The target is a phage tail assembly chaperone (TAC) from the Terrabacteria group, or possibly one domain of it: MINDIRPKTITINLDRERHLKFDLNAFAELEEIYGDFETAMNEMTKGSIKAVRAILWAGLVHEDDSLTIKQVGSMTDMSNISYVVETISKAISEAMPKVDEKNA

The starting binder is a 124-residue nanobody: QVKLEESGGGSVQTGGSLRLTCAASGRTDSIGFMGWFRQAPGKEREFVSGIMGGDEETGYADSVKGRFTISRDNAKNTVDLQMNSLKPEDTAIYYCAALEIEFNGRPLKVEYYWGQGTQVTVSS

A model of the two together, with the target as the first chain:
């Protein structure tokens, strides 16, 4: 049995295997684009493909700082949108403090 | 909590046209994406076409580009798939799908809702 106590990335398969992580820089990038993180999330929940791509990009830049939102956009389309959003959701859960933790 | 009702399937000859309609009801304000998938016998369900809820961007599988057109009527909460120049390989059960994405101070809620499916049969 292997325990890994380091913060984990979430694997996402796009043009190749990549690893999502929403660190402080990711949040800063999203604040620059949308004003705050909650606004970026609300745009994604309303079904903005631009928001999905920007959020995905922000989570990838830690591993590959040469990526642009346009390049990330070419890796996403309607055929994989649910997979992308679901994987983003997992990665955001890893980064955010637990809100409703009863024993924390 | 989201209910999808499909209509418009049927049988046509090669080169014919059909128009599928999906009507969404229930709690529709969290639907971020609606689209169509299809499944032929013995094959996996595959993406056909979709439309994003917020910015209304559309997408198509390569096999249907130029032949199929997806459109949305926000007033009726419906999504239509106009299928032209139909081919035998388009024969499948077509499923409407809606992706609910919700954020209210918790981890994102991401759920698919599926219609019952409608048969499209294209004869030679």
């Amino acid at each position: 049995m292997i325990n890994d106590i380091r913060p984990k990335t979430i694997t996402i398969n796009l043009d190749r295997e990549r690893h999502l992580k929403f660190d402080l820089n990711a949040f800063a990038e999203l604040e620059e684009i949308y004003g705050d993180f909650e606004t970026a999330m609300n745009e994604m929940t309303k079904g903005s493909i631009k928001a999905v791509r920007a959020i995905l990009w922000a989570g990838l830049v830690h591993e590959d700082d040469s990526l642009t939102i346009k390049q990330v956009g070419s890796m996403t389309d309607m055929s994989n949108i649910s997979y992308v959003v679901e994987t983003i959701s997992k990665a955001i859960s890893e980064a955010m403090p637990k809100v409703d933790e009863k024993n924390a | 909590q989201v209910k999808l009702e499909e209509s418009g399937g049927g049988s046509v000859q090669t080169g014919g046209s059909l128009r599928l309609t999906c009507a969404a009801s229930g709690r529709t304000d969290s639907i971020g994406f609606m689209g169509w998938f299809r499944q032929a016998p013995g094959k996996e369900r595959e993406f056909v076409s979709g439309i994003m809820g917020g910015d209304e961007e559309t997408g198509y599988a390569d096999s249907v580009k130029g032949r199929f057109t997806i459109s949305r009527d926000n007033a009726k909460n419906t999504v239509d798939l106009q299928m032209n120049s139909l081919k035998p390989e388009d024969t499948a059960i077509y499923y409407c799908a809606a992706l609910e994405i919700e954020f209210n101070g918790r981890p994102l809620k991401v759920e698919y809702y599926w219609g019952q499916g409608t048969q499209v049969t294209v004869s030679s």

The site is largely helical and includes two stretches of the target, E38 to V52 and M78 to M96. The binder's F33, F47 and M52 gather around target M78, while its CDR2 backbone at G54 and D55 hydrogen-bonds to the target's K46–G47 loop. CDR3 lays mostly hydrophobic side chains on target M41, M44, T45, V85 and their neighbors.

Residues are numbered sequentially along each chain, not by an antibody scheme, and every edit is to the binder. All structures and effects here are a model's predictions, plausible but not checked by measurement.

## Design 1: E56G

E56G is predicted to leave binding about the same. Neither glutamate nor glycine at this CDR2 position makes steady contact with the target, so the lost charge probably has little to act on. The starting nanobody remains the best design so far.

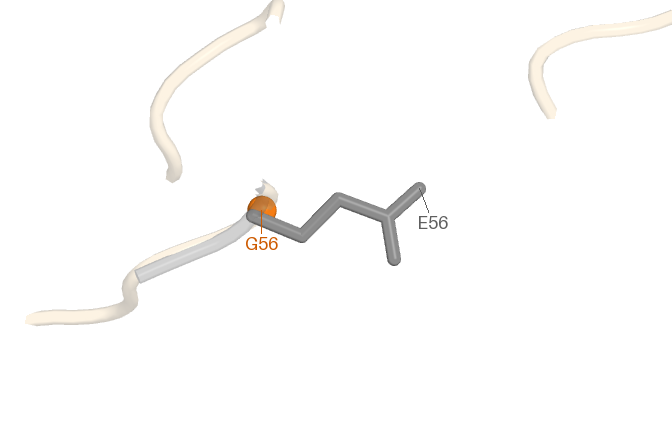
E56G, with no target residue near enough to draw; close-ups show the old side chain in gray, the new in orange and target residues in blue. These views use one predicted model apiece and draw its polar contacts as dashes; a bond that most other predictions lack is treated as absent in the text.

## Design 2: T58Y and R106Y

T58Y and R106Y together bring no clear predicted change and are not kept. CDR2 position 58 only grazes target M78 either way. In CDR3, R106 has no steady partner, whereas Y106 rests on target M96 and P97 and hydrogen-bonds to their backbone. Binder V110 also reaches target S89, but binder Y112 loses its hydrogen bond to target S82. Added contacts need not improve a design.

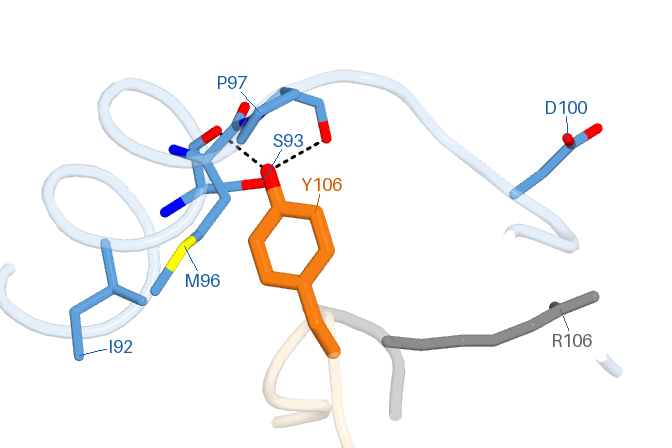
R106Y with target I92, S93, M96, P97 and D100.

## Design 3: G59L and G105N

G59L with G105N is expected to hurt badly, and both are dropped. G59 in CDR2 lies just beside target M78, and G105 in CDR3 has no steady contact. After the edits, the model cannot place the binder reliably. Glycine fits tight spaces and unusual backbone turns, so either replacement could be responsible.

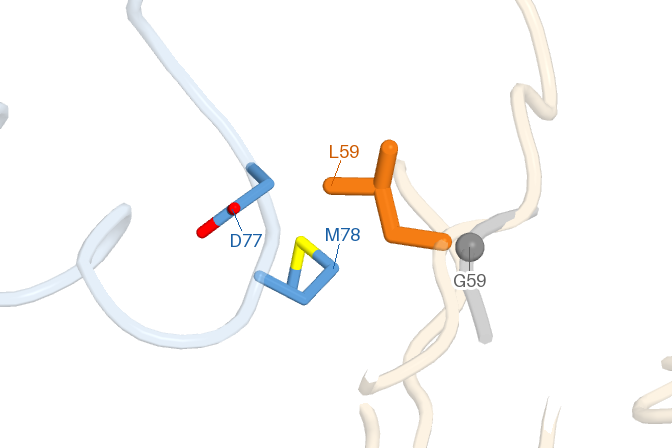
G59L with target D77 and M78.

## Design 4: Y112D

Y112D is predicted to bind more tightly and becomes the best design so far. The CDR3 tyrosine lies against target S82 and hydrogen-bonds to it. The aspartate instead sits near target E86, a like charge that would normally repel it, and binder D55 loses its packing against target I49. These contacts do not explain the gain.

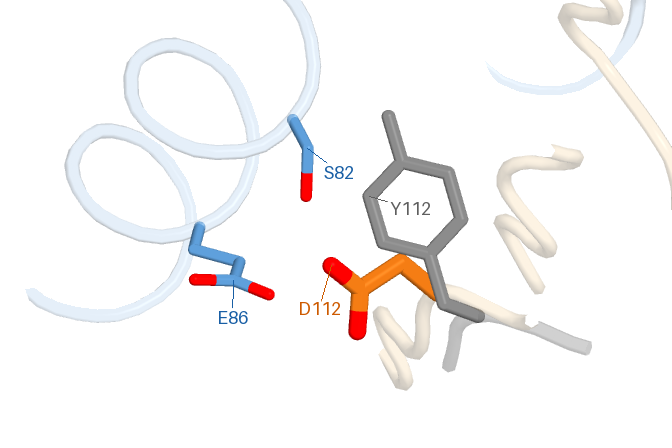
Y112D with target S82 and E86.

## Design 5: T58Q and I101Y

T58Q and I101Y give a large predicted loss, so neither is carried forward. Position 58 still only skims target M78. In CDR3, I101 sits against target T45 and V85, and tyrosine extends that contact to target M44. A bulky ring with a polar tip may suit this mostly nonpolar patch poorly, though the pair does not isolate it.

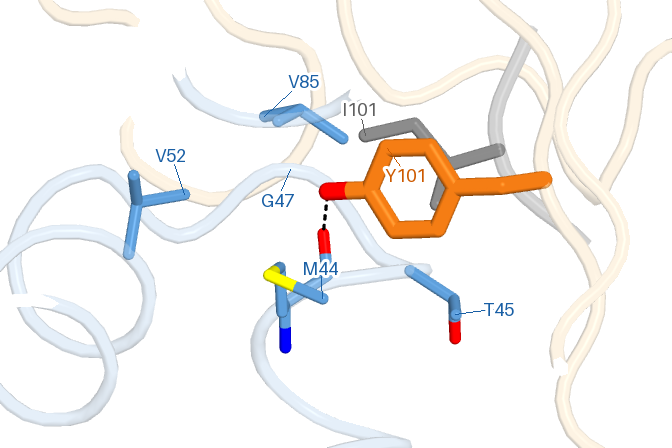
I101Y with target M44, T45, G47, V52 and V85.

## Design 6: M52S and D112Y

With M52S and the reversal D112Y, predicted binding holds roughly level, and the best design so far stands. M52 in CDR2 spans target G47, I49, M78 and I81, while serine only brushes target G47 and M78. Y112 leans on target S82 again, removing the like-charge pairing. Binder F33 gains target G47 and V52, and binder F103 gains target F37, which may compensate for the missing methionine.

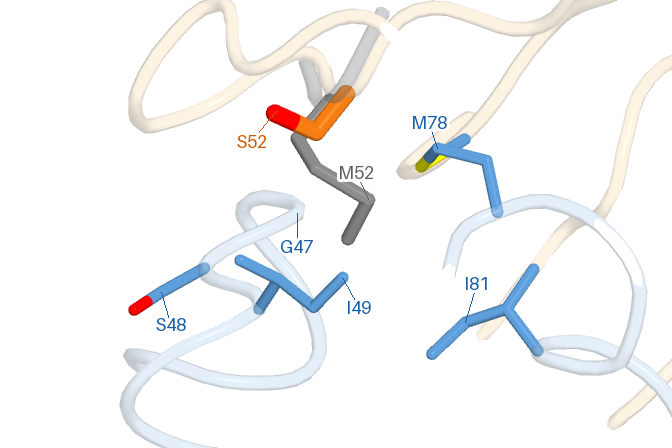
M52S with target G47, S48, I49, M78 and I81.

## Design 7: T58S

T58S is expected to be about neutral and is set aside. Serine, like threonine, makes only glancing contact with target M78, so the lost methyl group seems unimportant. Binder F103 picks up target F37 without evident benefit.

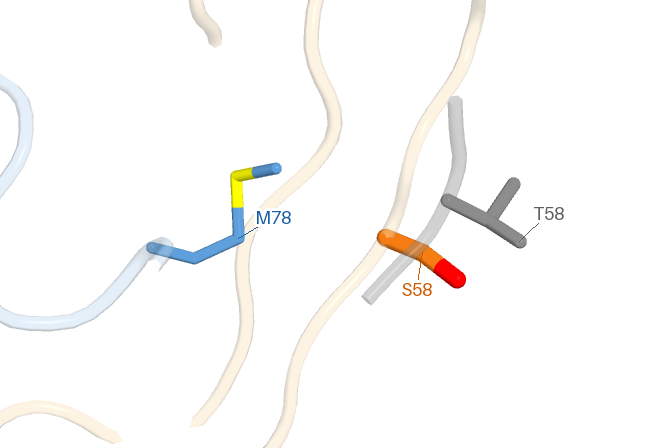
T58S with target M78.

## Design 8: F33L and G54P

The design with F33L and G54P is predicted to bind much more weakly and is discarded. In CDR1, F33 covers target M78 and I81, but leucine keeps only the latter. P54 rests against target K46 without glycine's backbone hydrogen bonds to target K46 and G47. Proline has no backbone NH to donate and restricts the loop's shape. Either loss could matter.

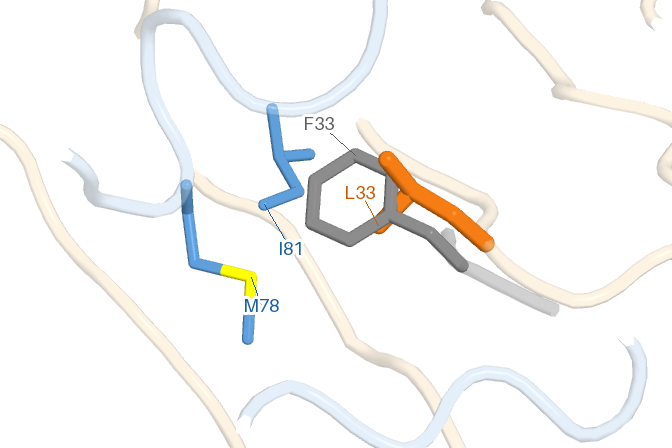
F33L with target M78 and I81.

## Design 9: G54V and G59R

Combining G54V and G59R produces a steep predicted loss, and neither stays. The original glycines bond to the target's K46–G47 backbone and border target M78, respectively. With both replaced, no dependable binding arrangement emerges. Each position has now appeared in another unfavorable pair, which suggests limited room or backbone freedom without showing which edit is at fault.

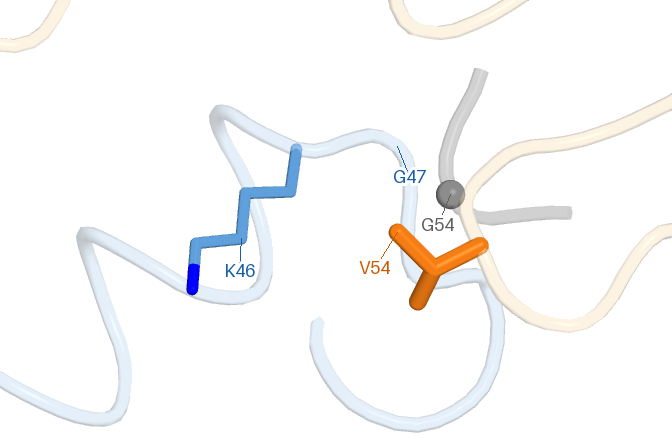
G54V with target K46 and G47.

## Design 10: G50F

G50F is expected to hurt severely and is rejected. G50 in CDR2 makes only faint contact with target M78, yet with phenylalanine the model finds no convincing complex. The ring probably lacks room where binder F33, F47 and M52 already surround that methionine. A lightly contacting glycine is not necessarily a vacancy to fill.

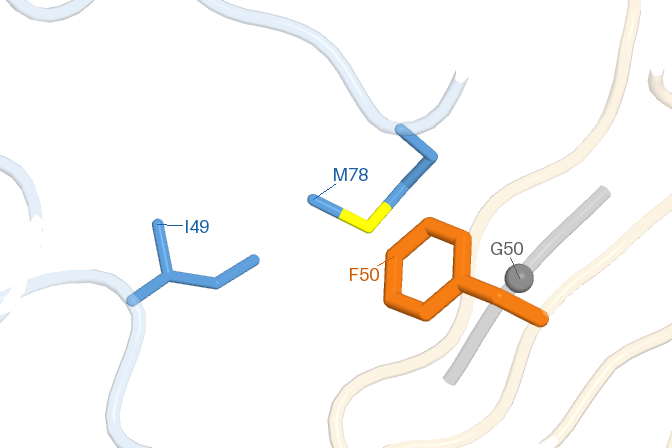
G50F with target I49 and M78.

## Design 11: G50R and E102T

G50R with E102T is predicted to weaken binding greatly, leaving the best design so far unchanged. Beforehand, G50 just reaches target M78, and E102 in CDR3 just reaches target T45. Afterward, the binder's placement is uncertain. Crowding at position 50 would fit both arginine and phenylalanine, although E102T may contribute.

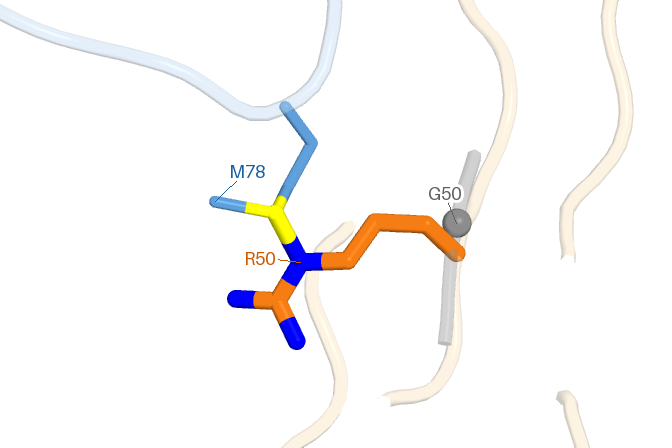
G50R with target M78.

## Design 12: G54D

G54D is a predicted loss and is not retained. Aspartate only grazes target K46, forming no salt bridge, and the backbone hydrogen bonds to target K46 and G47 disappear. A new contact between binder R106 and target M96 does not make up for it. This single edit supports the inference, consistent with proline and valine, that the close backbone pairing depends on glycine.

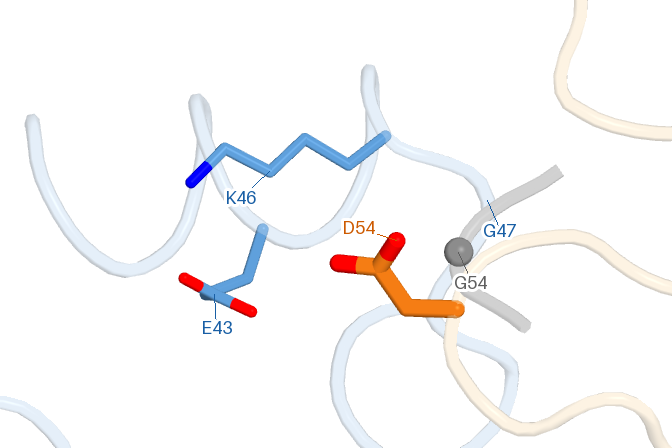
G54D with target E43, K46 and G47.

## Design 13: F103I

F103I is predicted to bind more weakly, so phenylalanine stays. Its ring in CDR3 lies across target E38 and M41. Isoleucine keeps target M41 but trades target E38 for T45. Both side chains are hydrophobic, so the broad, flat shape of the ring probably suits this helix surface better.

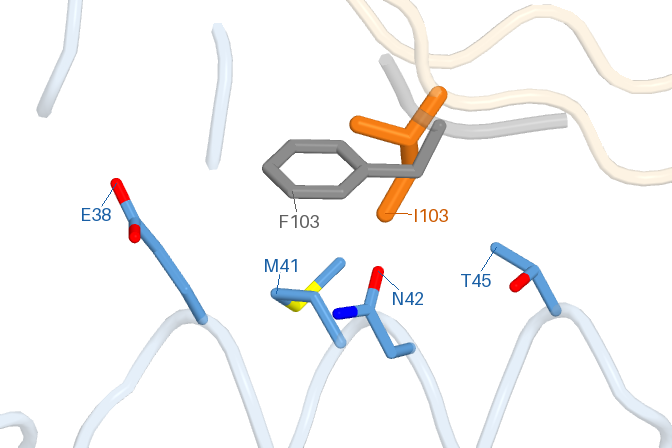
F103I with target E38, M41, N42 and T45.

## Design 14: G32A and E102R

G32A and E102R are expected to help, and they join Y112D in the best design so far. In CDR1, alanine keeps glycine's light contact with target T45, K46 and G47 and extends it to target M44. Position 102 merely brushes target T45 with either charge, and binder L108 gains packing against target M41. A snugger fit or the charge reversal could contribute, but the two edits cannot be separated.

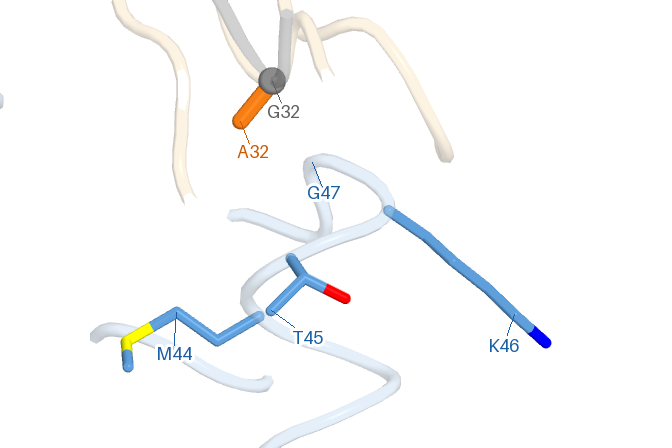
G32A with target M44, T45, K46 and G47.

## Design 15: G53L and R106G

G53L and R106G yield a predicted gain, and both enter the best design so far. CDR2 position 53 stays in light contact with target K46 and G47. R106 skims target M96 and V99, and glycine retains only the former. The clearest change is indirect, as binder D55 gains a hydrogen bond to target S48. The loop may settle more favorably, though neither edit can be credited alone.

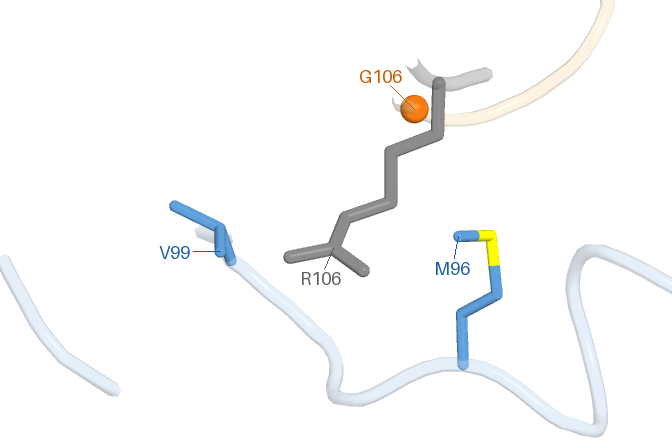
R106G with target M96 and V99.

## Design 16: A32Y and M52Y

A32Y with M52Y is expected to hurt considerably, and neither is adopted. Where alanine touches lightly, Y32 presses on target M44, G47, S48 and V52. Y52 keeps methionine's contacts with target I49, M78 and I81 but loses target G47. Binder D55 loses its hydrogen bond to target S48, and binder L99 its contact with target I81. The two rings may crowd the target loop and displace their neighbors.

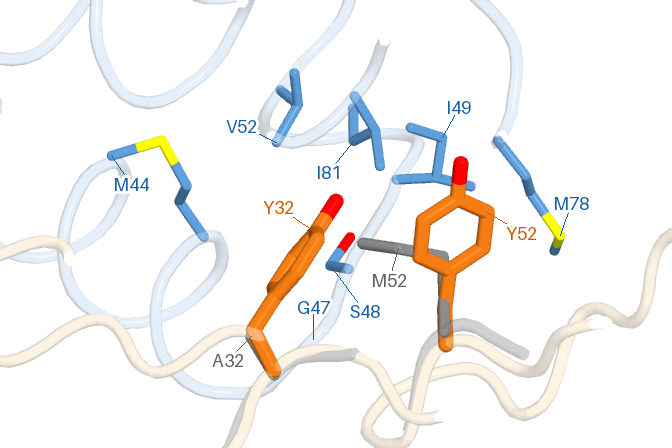
M52Y and A32Y with target M44, G47, S48, I49, V52, M78 and I81.

## The final design

The best overall is design 15, which carries G32A, G53L, E102R, R106G and Y112D: QVKLEESGGGSVQTGGSLRLTCAASGRTDSIAFMGWFRQAPGKEREFVSGIMLGDEETGYADSVKGRFTISRDNAKNTVDLQMNSLKPEDTAIYYCAALEIRFNGGPLKVEDYWGQGTQVTVSS

It is predicted to bind much more tightly than the starting nanobody, with a confidently modelled interface. In this complex, binder D112 hydrogen-bonds to target S82, a contact not seen when the edit first appears.

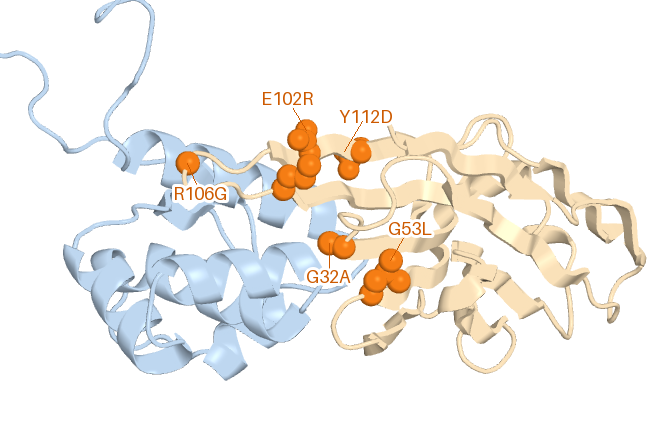
The whole final complex, with the target in pale blue, the binder in pale orange and side chains that differ from the start as orange spheres.

The predictions favor a close backbone fit to the target's K46–G47 loop, made by binder G54 and D55, with D55 also hydrogen-bonding to target S48 and the backbone of I49. Binder F33, F47 and M52 provide nonpolar cover around target M78 and I81, although serine at 52 is tolerated alongside Y112. Along the helices, the model favors an aromatic ring at binder 103 over target E38 and M41, and retains aliphatic L99, I101, L108 and V110 against target M41, M44 and V85. Binder L108 adds a backbone hydrogen bond to target S89, and aspartate is preferred to tyrosine at binder 112.

The clearest things to avoid are bulk at binder 50, replacing G54 and giving up the ring of F103. Paired edits also argue for caution with large residues at binder 59 and tyrosines at 32, 52 and 101. The predicted gains come from lightly contacting positions at the margins, with the hydrophobic contacts and backbone pairing preserved.